Side-chain swaps in an antibody Fv designed against a Parabacteroides DUF3876 protein

The starting design is an antibody Fv modelled against strands and adjoining loops of a DUF3876 domain-containing protein from Parabacteroides. Every structure and binding outcome here is computed, not measured.

Target: MNKIIITSILLSYCFLFLYDCKKQTDTSSIDYICGNWISIQGRPRISILSTESGYIAIVHHITVNREKYPIIYPILQTQYGTYIQAEGRIFISYSKKDSTLFLSPGGTYIREEYK

Starting design: VH: QVQLTESGPGLVAPSQSLSITCTVSGFSRTSHYDHWVRQPPGKGLEWLVVIVYNGRAFYNSALKSRLSISKDNSKSQVFLKMNSLQTDDTAMYYCAREAAMDYWGQGTTLTVSS VL: DIELTQSPATLSVTPGDSVSLSCRASQSISDYLHWYQQKSHESPRLLIKYASTLESGIPSRFSGSGSGTDFTLSINSVETEDFGMYFCQQVFGNTFTFGGGTKLEIK

Structure prediction before any mutation:
């Protein structure tokens, strides 16, 4: 095979793979989901925060005795989705149209806006 | 101790509007979910709407164009308005509180008849 | 829209029997299902929340099980006060639909 053709093909694959790898490993900002969220299904409130180490979720559990019991989880961004790393993966999607955050599992959350 | 009481017009002509009020007593916290549910005579329960404690509401999709919910936290009242009433809107109307609806009113009957 | 199918429509039993009532969802709803009892001329009463959590003040003969699409309300040793209607409700999406109900009646 011609050395130039082989080199050109390899460079094209490397460029495509580097672009795909960069896109797959790039963490885009999810600052637009930061803030306080309330469940429409009656699950605990969540707060999403940006930190120096990345994004976290605070799940504001309340015991049957009304004691506050917050638990902090990391949020991980991968090529397959953004999720809260709890006991299992809780995938996050945001609907700009509806201004809602959907957790899978977990259900629908709306911003805790002050009126 | 917690009591929910519905009040409404009882009898309304077709094409008119329903306005019913849920009054809540004995409930000390402000973070709550309020629902309206109806039950036609001899039939099952139909969920109508929820208002979340931040004021945002979610409606039964088939009825959304005719429903609105609002509340006055200072008076512990929740209001349902339903427009363009028809005879098949005849039902018992209940208010209920919390995401799992562990508090229910006694209901108020609406009859839509000419 | 998420549909709930309750079966059977009517269940006739003798006091002391143990029974199971079925609720099936048209799509997975995880554990976002509540059960209610409604006696004649009364408001509904919450029995079970989130598929399996017994509401405070409900007798322990009631239990709930299931996840996803198939849910069961069980009554161990039915008492005369248990006769009436039973409704399931899904609270998964943005709408909180009820099932059609199961009537529990004396045989």
């Amino acid at each position: 095979m011609n050395k130039i053709i082989i080199t050109s093909i390899l460079l094209s694959y490397c460029f495509l793979f580097l672009y795909d790898c960069k896109k797959q490993t790039d963490t885009s900002s999810i600052d637009y989901i930061c803030g306080n969220w309330i469940s429409i299904q009656g699950r605990p409130r969540i707060s999403i925060l940006s930190t120096e180490s990345g994004y976290i979720a605070i799940v504001h559990h309340i015991t049957v005795n009304r004691e506050k019991y917050p638990i902090i989880y990391p949020i991980l961004q991968t090529q397959y989705g953004t999720y809260i790393q709890a006991e299992g993966r809780i995938f996050i999607s945001y609907s700009k149209k509806d201004s809602t955050l959907f957790l899978s599992p977990g259900g629908t959350y709306i911003r805790e806006e002050y009126k | 101790q917690v009591q929910l009481t519905e009040s409404g017009p009882g009898l309304v002509a077709p094409s008119q509007s329903l306005s019913i009020t849920c009054t809540v007593s004995g409930f000390s916290r402000t973070s709550h979910y309020d629902h309206w549910v109806r039950q036609p005579p001899g039939k099952g329960l139909e969920w109508l709407v929820v208002i979340v404690y931040n004021g945002r509401a979610f409606y039964n999709s088939a009825l959304k164009s005719r429903l609105s919910i609002s509340k006055d936290n200072s008076k512990s009242q929740v209001f349902l308005k339903m427009n363009s009433l028809q005879t098949d809107d005849t039902a018992m109307y209940y208010c209920a509180r919390e995401a799992a609806m562990d508090y229910w009113g006694q209901g108020t009957t609406l009859t839509v008849s000419s | 829209d998420i549909e709930l199918t309750q079966s059977p429509a009517t269940l006739s039993v003798t006091p002391g029997d143990s029974v199971s009532l079925s609720c099936r969802a048209s799509q997975s709803i995880s554990d976002y299902l509540h059960w209610y009892q409604q006696k004649s001329h009364e408001s509904p009463r919450l029995l079970i929340k989130y598929a399996s959590t017994l509401e405070s003040g409900i007798p322990s003969r009631f239990s709930g099980s299931g996840s996803g699409t198939d849910f069961t309300l069980s009554i161990n040793s039915v008492e005369t006060e248990d006769f009436g209607m039973y409704f399931c409700q899904q609270v998964f999406g943005n709408t909180f639909t009820f099932g059609g109900g199961t009537k529990l009646e004396i045989k």

Residues are numbered sequentially along each chain. VH Val52, Tyr53, Asn54, Arg56 and Phe58 cover the target's Ile38, Ile40 and Ile110. VH Tyr33, Asn54 and Arg56 make hydrogen bonds to target backbone. VL surrounds the target loop carrying Gln41 and Arg43, with VL Asp31 forming a salt bridge to that arginine. Each step modifies the current lead, initially this design.

In the first step, the binder bearing VH Y33N/A99S and VL F92L is predicted to fall far below the starting design. VH Tyr33 had hydrogen-bonded to the backbone of target Ser39 and lain against Ser39, Ile40 and Gly42. VH Ala99 only grazed the target, while VL Phe92 touched target Phe102. The variant has no reliable pose. Asparagine probably cannot replace the tyrosine's reach and surface, but three simultaneous swaps leave the cause open.

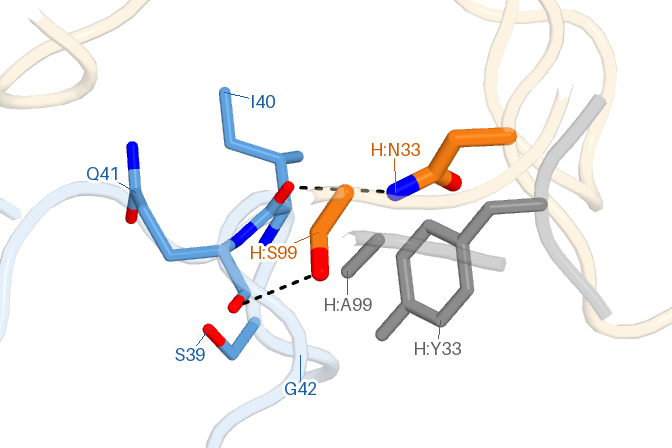
VH Y33N/A99S beside target Ser39, Ile40, Gln41 and Gly42, with old side chains gray, new ones orange and target residues blue. These views use one predicted model apiece and draw its polar contacts as dashes; a bond that most other predictions lack is treated as absent in the text.

With the starting design as the baseline, VH V52Y/Y53F/G55Y sharply lowers predicted affinity. VH Val52 had nestled against target Ile38 and Ile110, VH Tyr53 met Ile38, and VH Gly55 had no lasting contact. No dependable placement emerges. Two added rings may crowd this loop of CDR-H2.

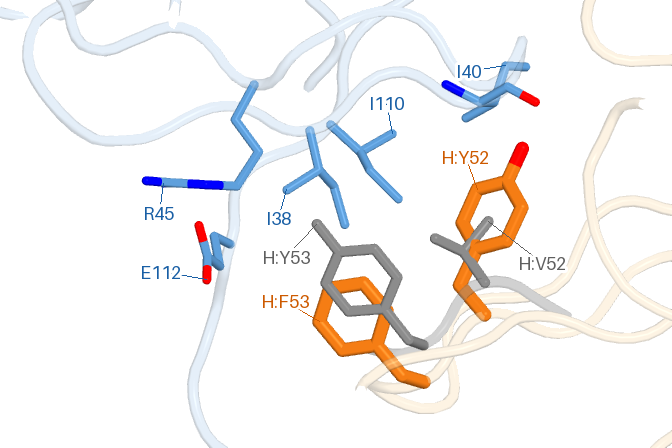
VH V52Y/Y53F overlaid on the earlier pose, near target Ile38, Ile40 and Ile110.

Next, VH Y33D with VL Y32D/F96M makes the Fv a much poorer binder in the model. Three aromatic contacts are replaced: VH Tyr33 at target Ser39, VL Phe96 on target Ile40, and VL Tyr32 against target Gln41, Arg43 and Gly106. The pose becomes uncertain. Aspartate might seem a good partner for Arg43, but it offers little packing surface and is costly to bury.

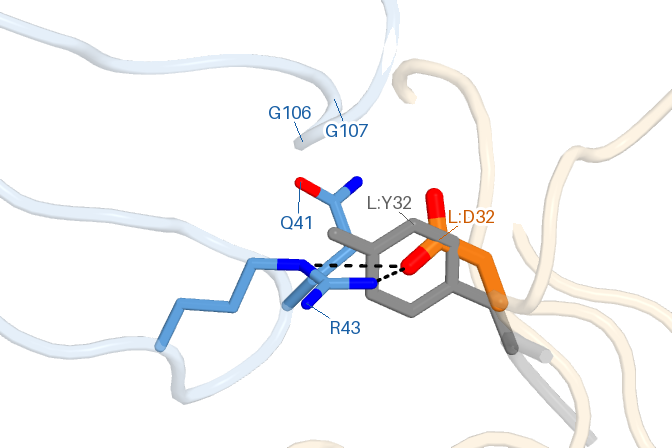
VL Y32D with target Gln41, Arg43, Gly106 and Gly107.

For VH G55R with VL Y32V/F96Y, predicted binding falls well short of the current lead, and the model cannot settle on a pose. Valine at VL 32 lacks the broad face that lay against target Gln41 and Arg43, and tyrosine at VL 96 adds a hydroxyl to the ring that met target Ile40. Either could hurt, as could losing the backbone freedom of VH Gly55.

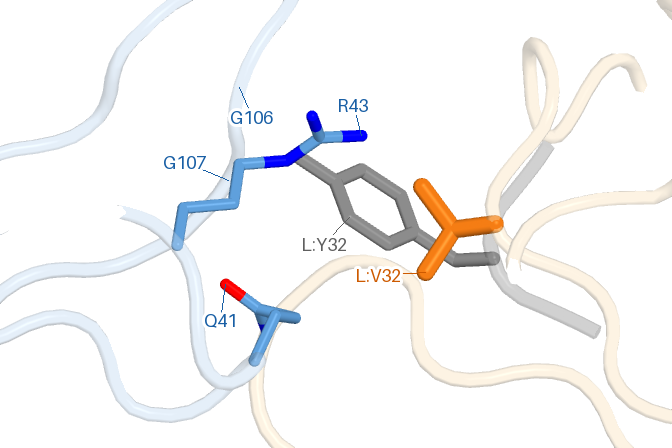
VL Y32V with target Gln41, Arg43, Gly106 and Gly107.

The binder bearing VH Y33T/F58L and VL D31Y is also expected to underperform badly. It gives up the VH Tyr33 hydroxyl, shrinks the VH side chain spanning target Ile40 and Ile110, and removes the VL charge paired with target Arg43. Without a trustworthy pose, these losses cannot be weighed separately.

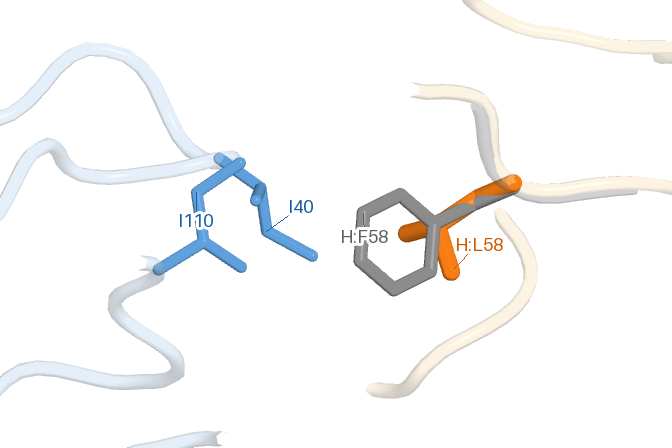
VH F58L overlaid on the earlier pose, beside target Ile40 and Ile110.

Against the same baseline, VH Y53F/R56L with VL Y50Q greatly reduces computed affinity and leaves no clear pose. VH Arg56 had donated hydrogen bonds to the backbone of target Asp98 and Ser99, which a leucine side chain cannot do. VH 53 keeps its ring but loses its hydroxyl, while VL 50 loses the ring that rested on target Arg43.

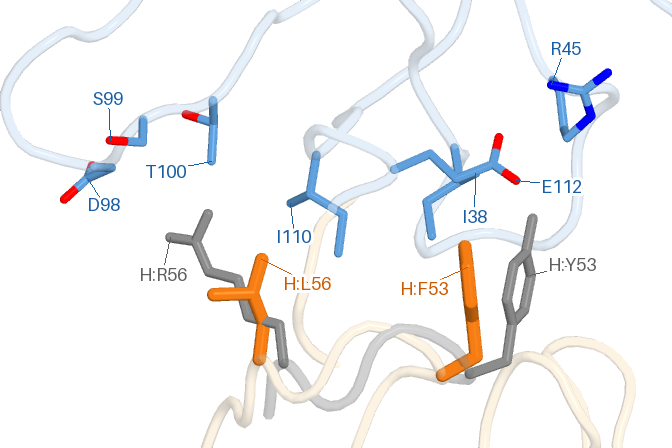
VH Y53F/R56L overlaid on the earlier pose, with target Ile38, Asp98, Ser99 and Ile110.

On its own, VL Y50F makes the Fv a better predicted binder, and it becomes the current lead. Phenylalanine still rests on target Arg43 but drops the tyrosine's hydrogen bond to the Gln41 backbone. The hydrogen bond from VL Asn94 to target Thr108 also disappears. The contacts do not explain the gain, though they suggest the hydroxyl is dispensable here.

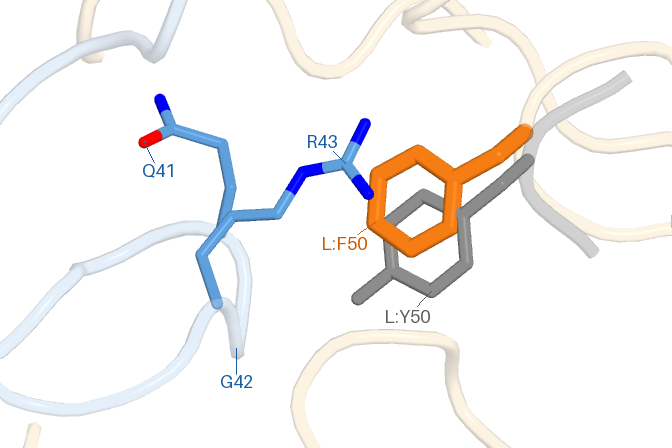
VL Y50F beside target Gln41, Gly42 and Arg43.

With VH S31D and VL Y32F/F92G added, predicted binding surpasses the current lead, and all three swaps are carried forward. VH Asp31 forms a salt bridge with target Arg66, where serine had no steady partner. VL Phe32 loses the hydrogen bonds to target Arg43 and Gly106, but packs against both, as well as Gln41 and now Gly107. VL Gly92 gives up target Phe102. VL Gly93 also loses its backbone hydrogen bonds to the target, and VH Val52 a contact with target Ile40. The new charge pair and wider ring contact may outweigh these losses, but no swap is tested alone.

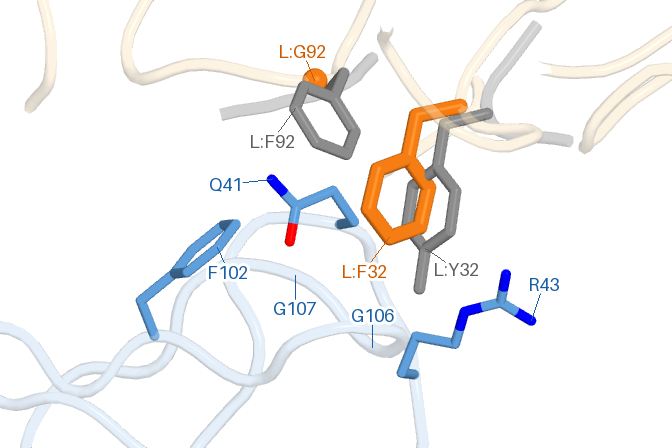
VL Y32F/F92G among target Gln41, Arg43, Phe102, Gly106 and Gly107.

The binder bearing just VH R56L is predicted to perform far worse than this new lead, with no credible pose. Arginine had lain along target Ile110 and Tyr114 while reaching the backbone of Asp98 and Ser99. Leucine is hydrophobic enough for the first job but has neither the length nor the donors for the second. This single swap shows how much the prediction depends on VH Arg56.

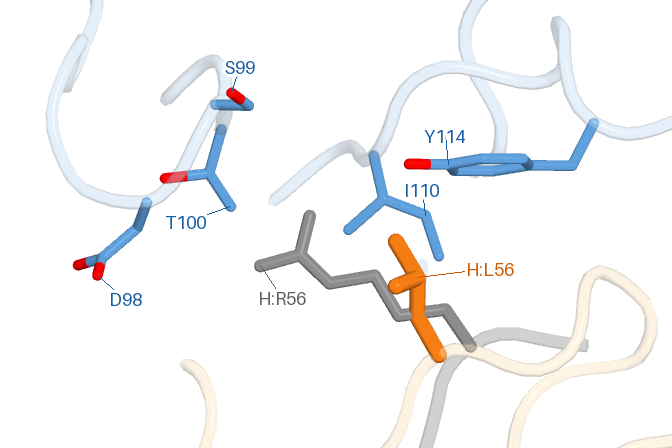
VH R56L with target Asp98, Ser99, Ile110 and Tyr114.

Measured against the current lead in the model, VH G55F/R56I/F58M steeply lowers predicted affinity, and the placement is again unresolved. Isoleucine, like leucine, cannot hydrogen-bond to the target's Asp98 and Ser99 backbone, which may be explanation enough. The swaps also add bulk near target Tyr114 and remove the ring covering target Ile40 and Ile110.

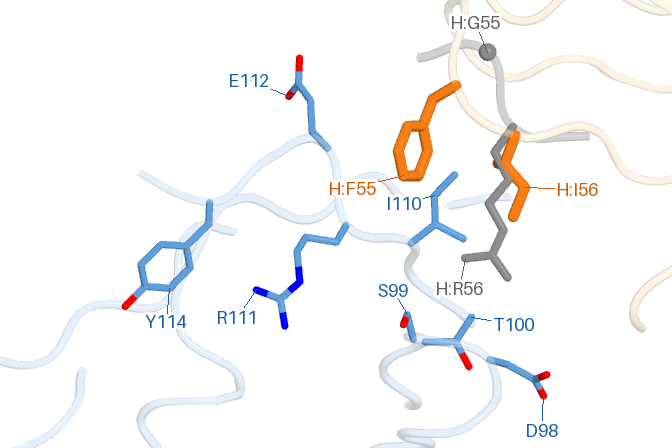
VH G55F/R56I near target Asp98, Ser99, Ile110 and Tyr114.

Combining VH R56G with VL S30D/G93E makes the Fv a far poorer predicted binder, although a pose survives. VH Gly56 merely brushes target Ile110 and Tyr114, and the arginine's hydrogen bonds are gone. VL 30 stays at the edge of target Pro105, and VL Glu93 gains a backbone hydrogen bond to target Gln41. Elsewhere, VH Asp31 loses target Arg66 and VL Phe50 loses target Gln41. The missing arginine is again the likeliest cause.

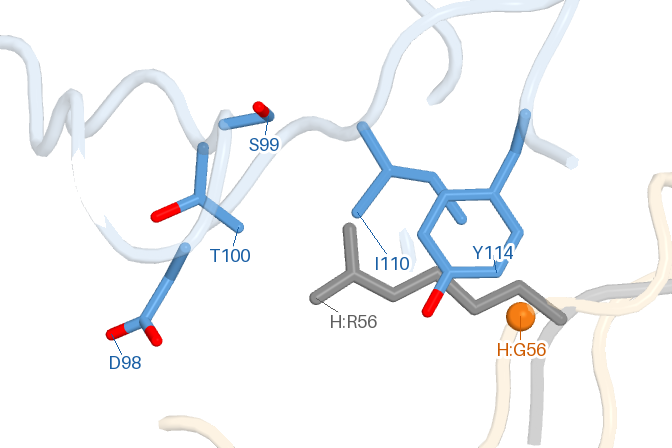
VH R56G with target Asp98, Ser99, Ile110 and Tyr114.

The VH N54D variant's modelled binding trails the current lead by a wide margin. Asparagine had touched target Ile38 and Tyr114 and hydrogen-bonded to the Arg111 backbone, whereas aspartate yields no convincing pose. The two are nearly the same shape, so chemistry is the probable cause: aspartate lacks the amide donor and brings negative charge near target Glu112 and Glu113.

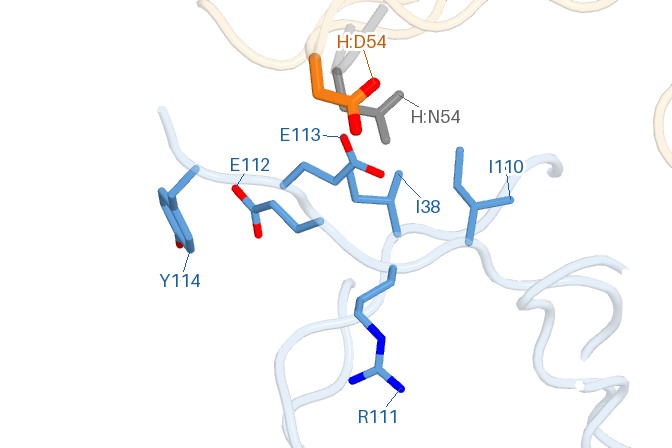
VH N54D among target Ile38, Arg111, Glu112, Glu113 and Tyr114.

The binder bearing VH Y33F/Y53A and VL F50I is predicted to lag far behind, without a defined pose. Phenylalanine at VH 33 keeps the ring but has no hydroxyl for the target's Ser39 backbone. The other swaps take rings away from target Ile38 and from Gln41 and Arg43, so the hydroxyl cannot be singled out.

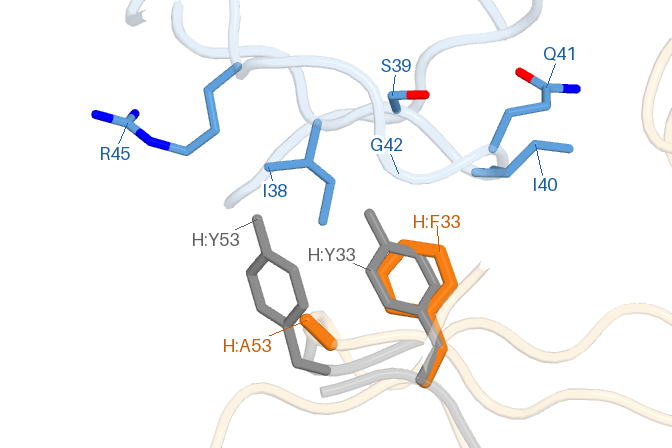
VH Y33F/Y53A overlaid on the earlier pose, with target Ile38, Ser39, Ile40 and Gly42.

Applied to the current lead, VH D102E with VL F50Y/V91I raises predicted affinity, and this variant takes over. The restored VL Tyr50 regains its hydrogen bond to the target's Gln41 backbone and still rests on Arg43. VL Ile91 keeps valine's packing and backbone hydrogen bond at Gln41, while VH 102 has no steady target contact either way. Because removing the VL 50 hydroxyl helped earlier, its return may suit the altered surroundings, or the gain may come from the other swaps.

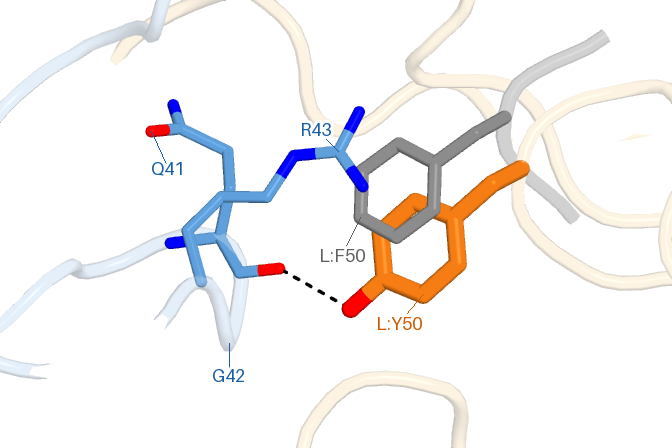
VL F50Y beside target Gln41, Gly42 and Arg43.

Relative to that lead, VH Y33N with VL F32W/F96P makes a much weaker predicted binder whose position is uncertain. The rings of VH Tyr33 and VL Phe96 both leave target Ile40. Tryptophan may also be too large where VL Phe32 fitted against target Gln41, Arg43, Gly106 and Gly107, though this step cannot establish that.

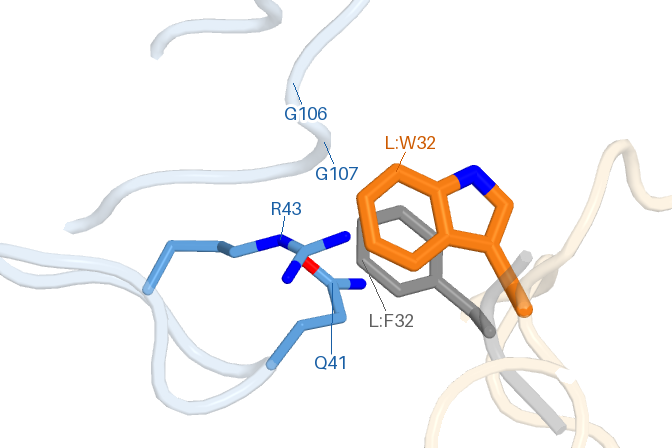
VL F32W overlaid on the earlier pose, with target Gln41, Arg43, Gly106 and Gly107.

The VL S52T variant's predicted binding roughly parallels the current lead, which is kept. Neither serine nor threonine makes steady contact with the target, so the extra methyl group presumably has little to act on.

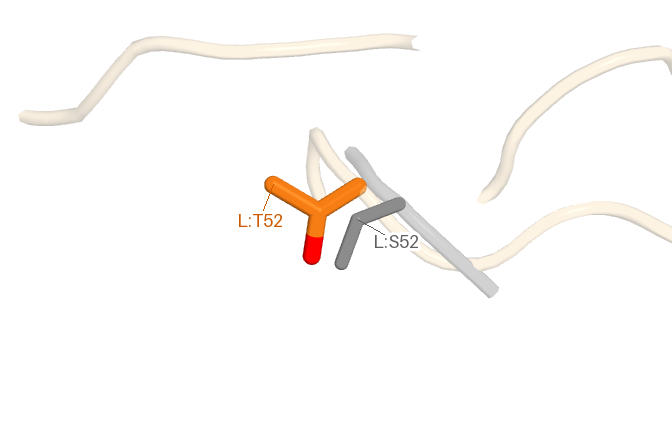
VL S52T, with no target residue close enough to be drawn.

The binder bearing VH N54Y is predicted to underperform the current lead and is set aside. Tyrosine only skims target Glu113 and Lys115, giving up asparagine's hydrogen bond to Arg111 and its packing on Ile38, Glu112 and Tyr114. VH Asp31 and Tyr53 pick up target Arg45, but VH Arg29, Val52 and Arg56 lose target Arg66, Ile38 and Tyr114, respectively. The ring appears too large for the site and seems to shift its neighbours.

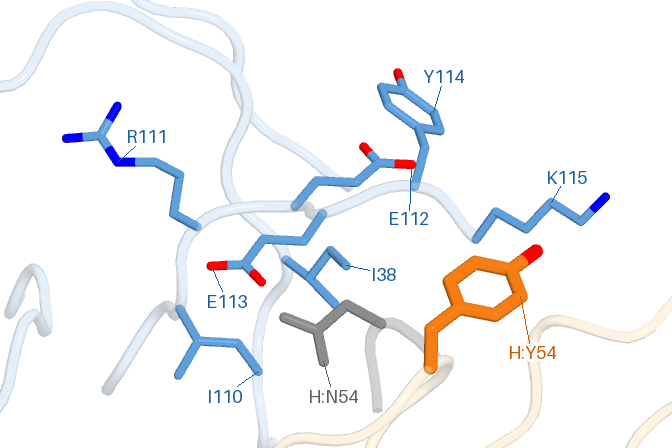
VH N54Y with target Ile38, Arg111, Glu112, Glu113, Tyr114 and Lys115.

The best design overall therefore carries VH S31D/D102E and VL Y32F/V91I/F92G, with VL 50 back to tyrosine. It has a confidently modelled interface and is predicted to bind far better than the starting design.

Final design: VH: QVQLTESGPGLVAPSQSLSITCTVSGFSRTDHYDHWVRQPPGKGLEWLVVIVYNGRAFYNSALKSRLSISKDNSKSQVFLKMNSLQTDDTAMYYCAREAAMEYWGQGTTLTVSS VL: DIELTQSPATLSVTPGDSVSLSCRASQSISDFLHWYQQKSHESPRLLIKYASTLESGIPSRFSGSGSGTDFTLSINSVETEDFGMYFCQQIGGNTFTFGGGTKLEIK

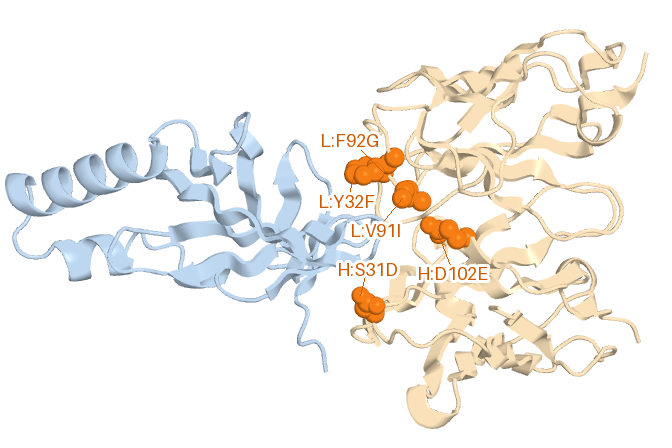
The final complex, with the target pale blue, the binder pale orange and side chains that differ from the start as orange spheres.

The predictions favor a binder that covers the target's Ile38, Ile40 and Ile110 with hydrophobic side chains while hydrogen-bonding to nearby backbone. The clearest preferences, supported by single swaps, are for a long, donor-rich arginine at VH 56, reaching target Asp98 and Ser99, and a small neutral asparagine at VH 54, meeting target Arg111. Tyrosine at VH 33 and the packing from VH Val52, Tyr53 and Phe58 and VL Phe96 also look worth keeping, although they were only changed in combinations.

Around target Gln41 and Arg43, the models favor phenylalanine or tyrosine at VL 32 and 50, alongside VL Asp31 and a branched hydrophobic residue at VL 91. VL 92 can do without its ring. The value of VH Asp31 is less certain, since its salt bridge is absent from the final model, where VH Arg29 lies against the like-charged target Arg66. The predictions argue against an aliphatic residue or glycine at VH 56, negative charge or bulk at VH 54, and stripping away the aromatic rings around target Ile40, Gln41 and Arg43.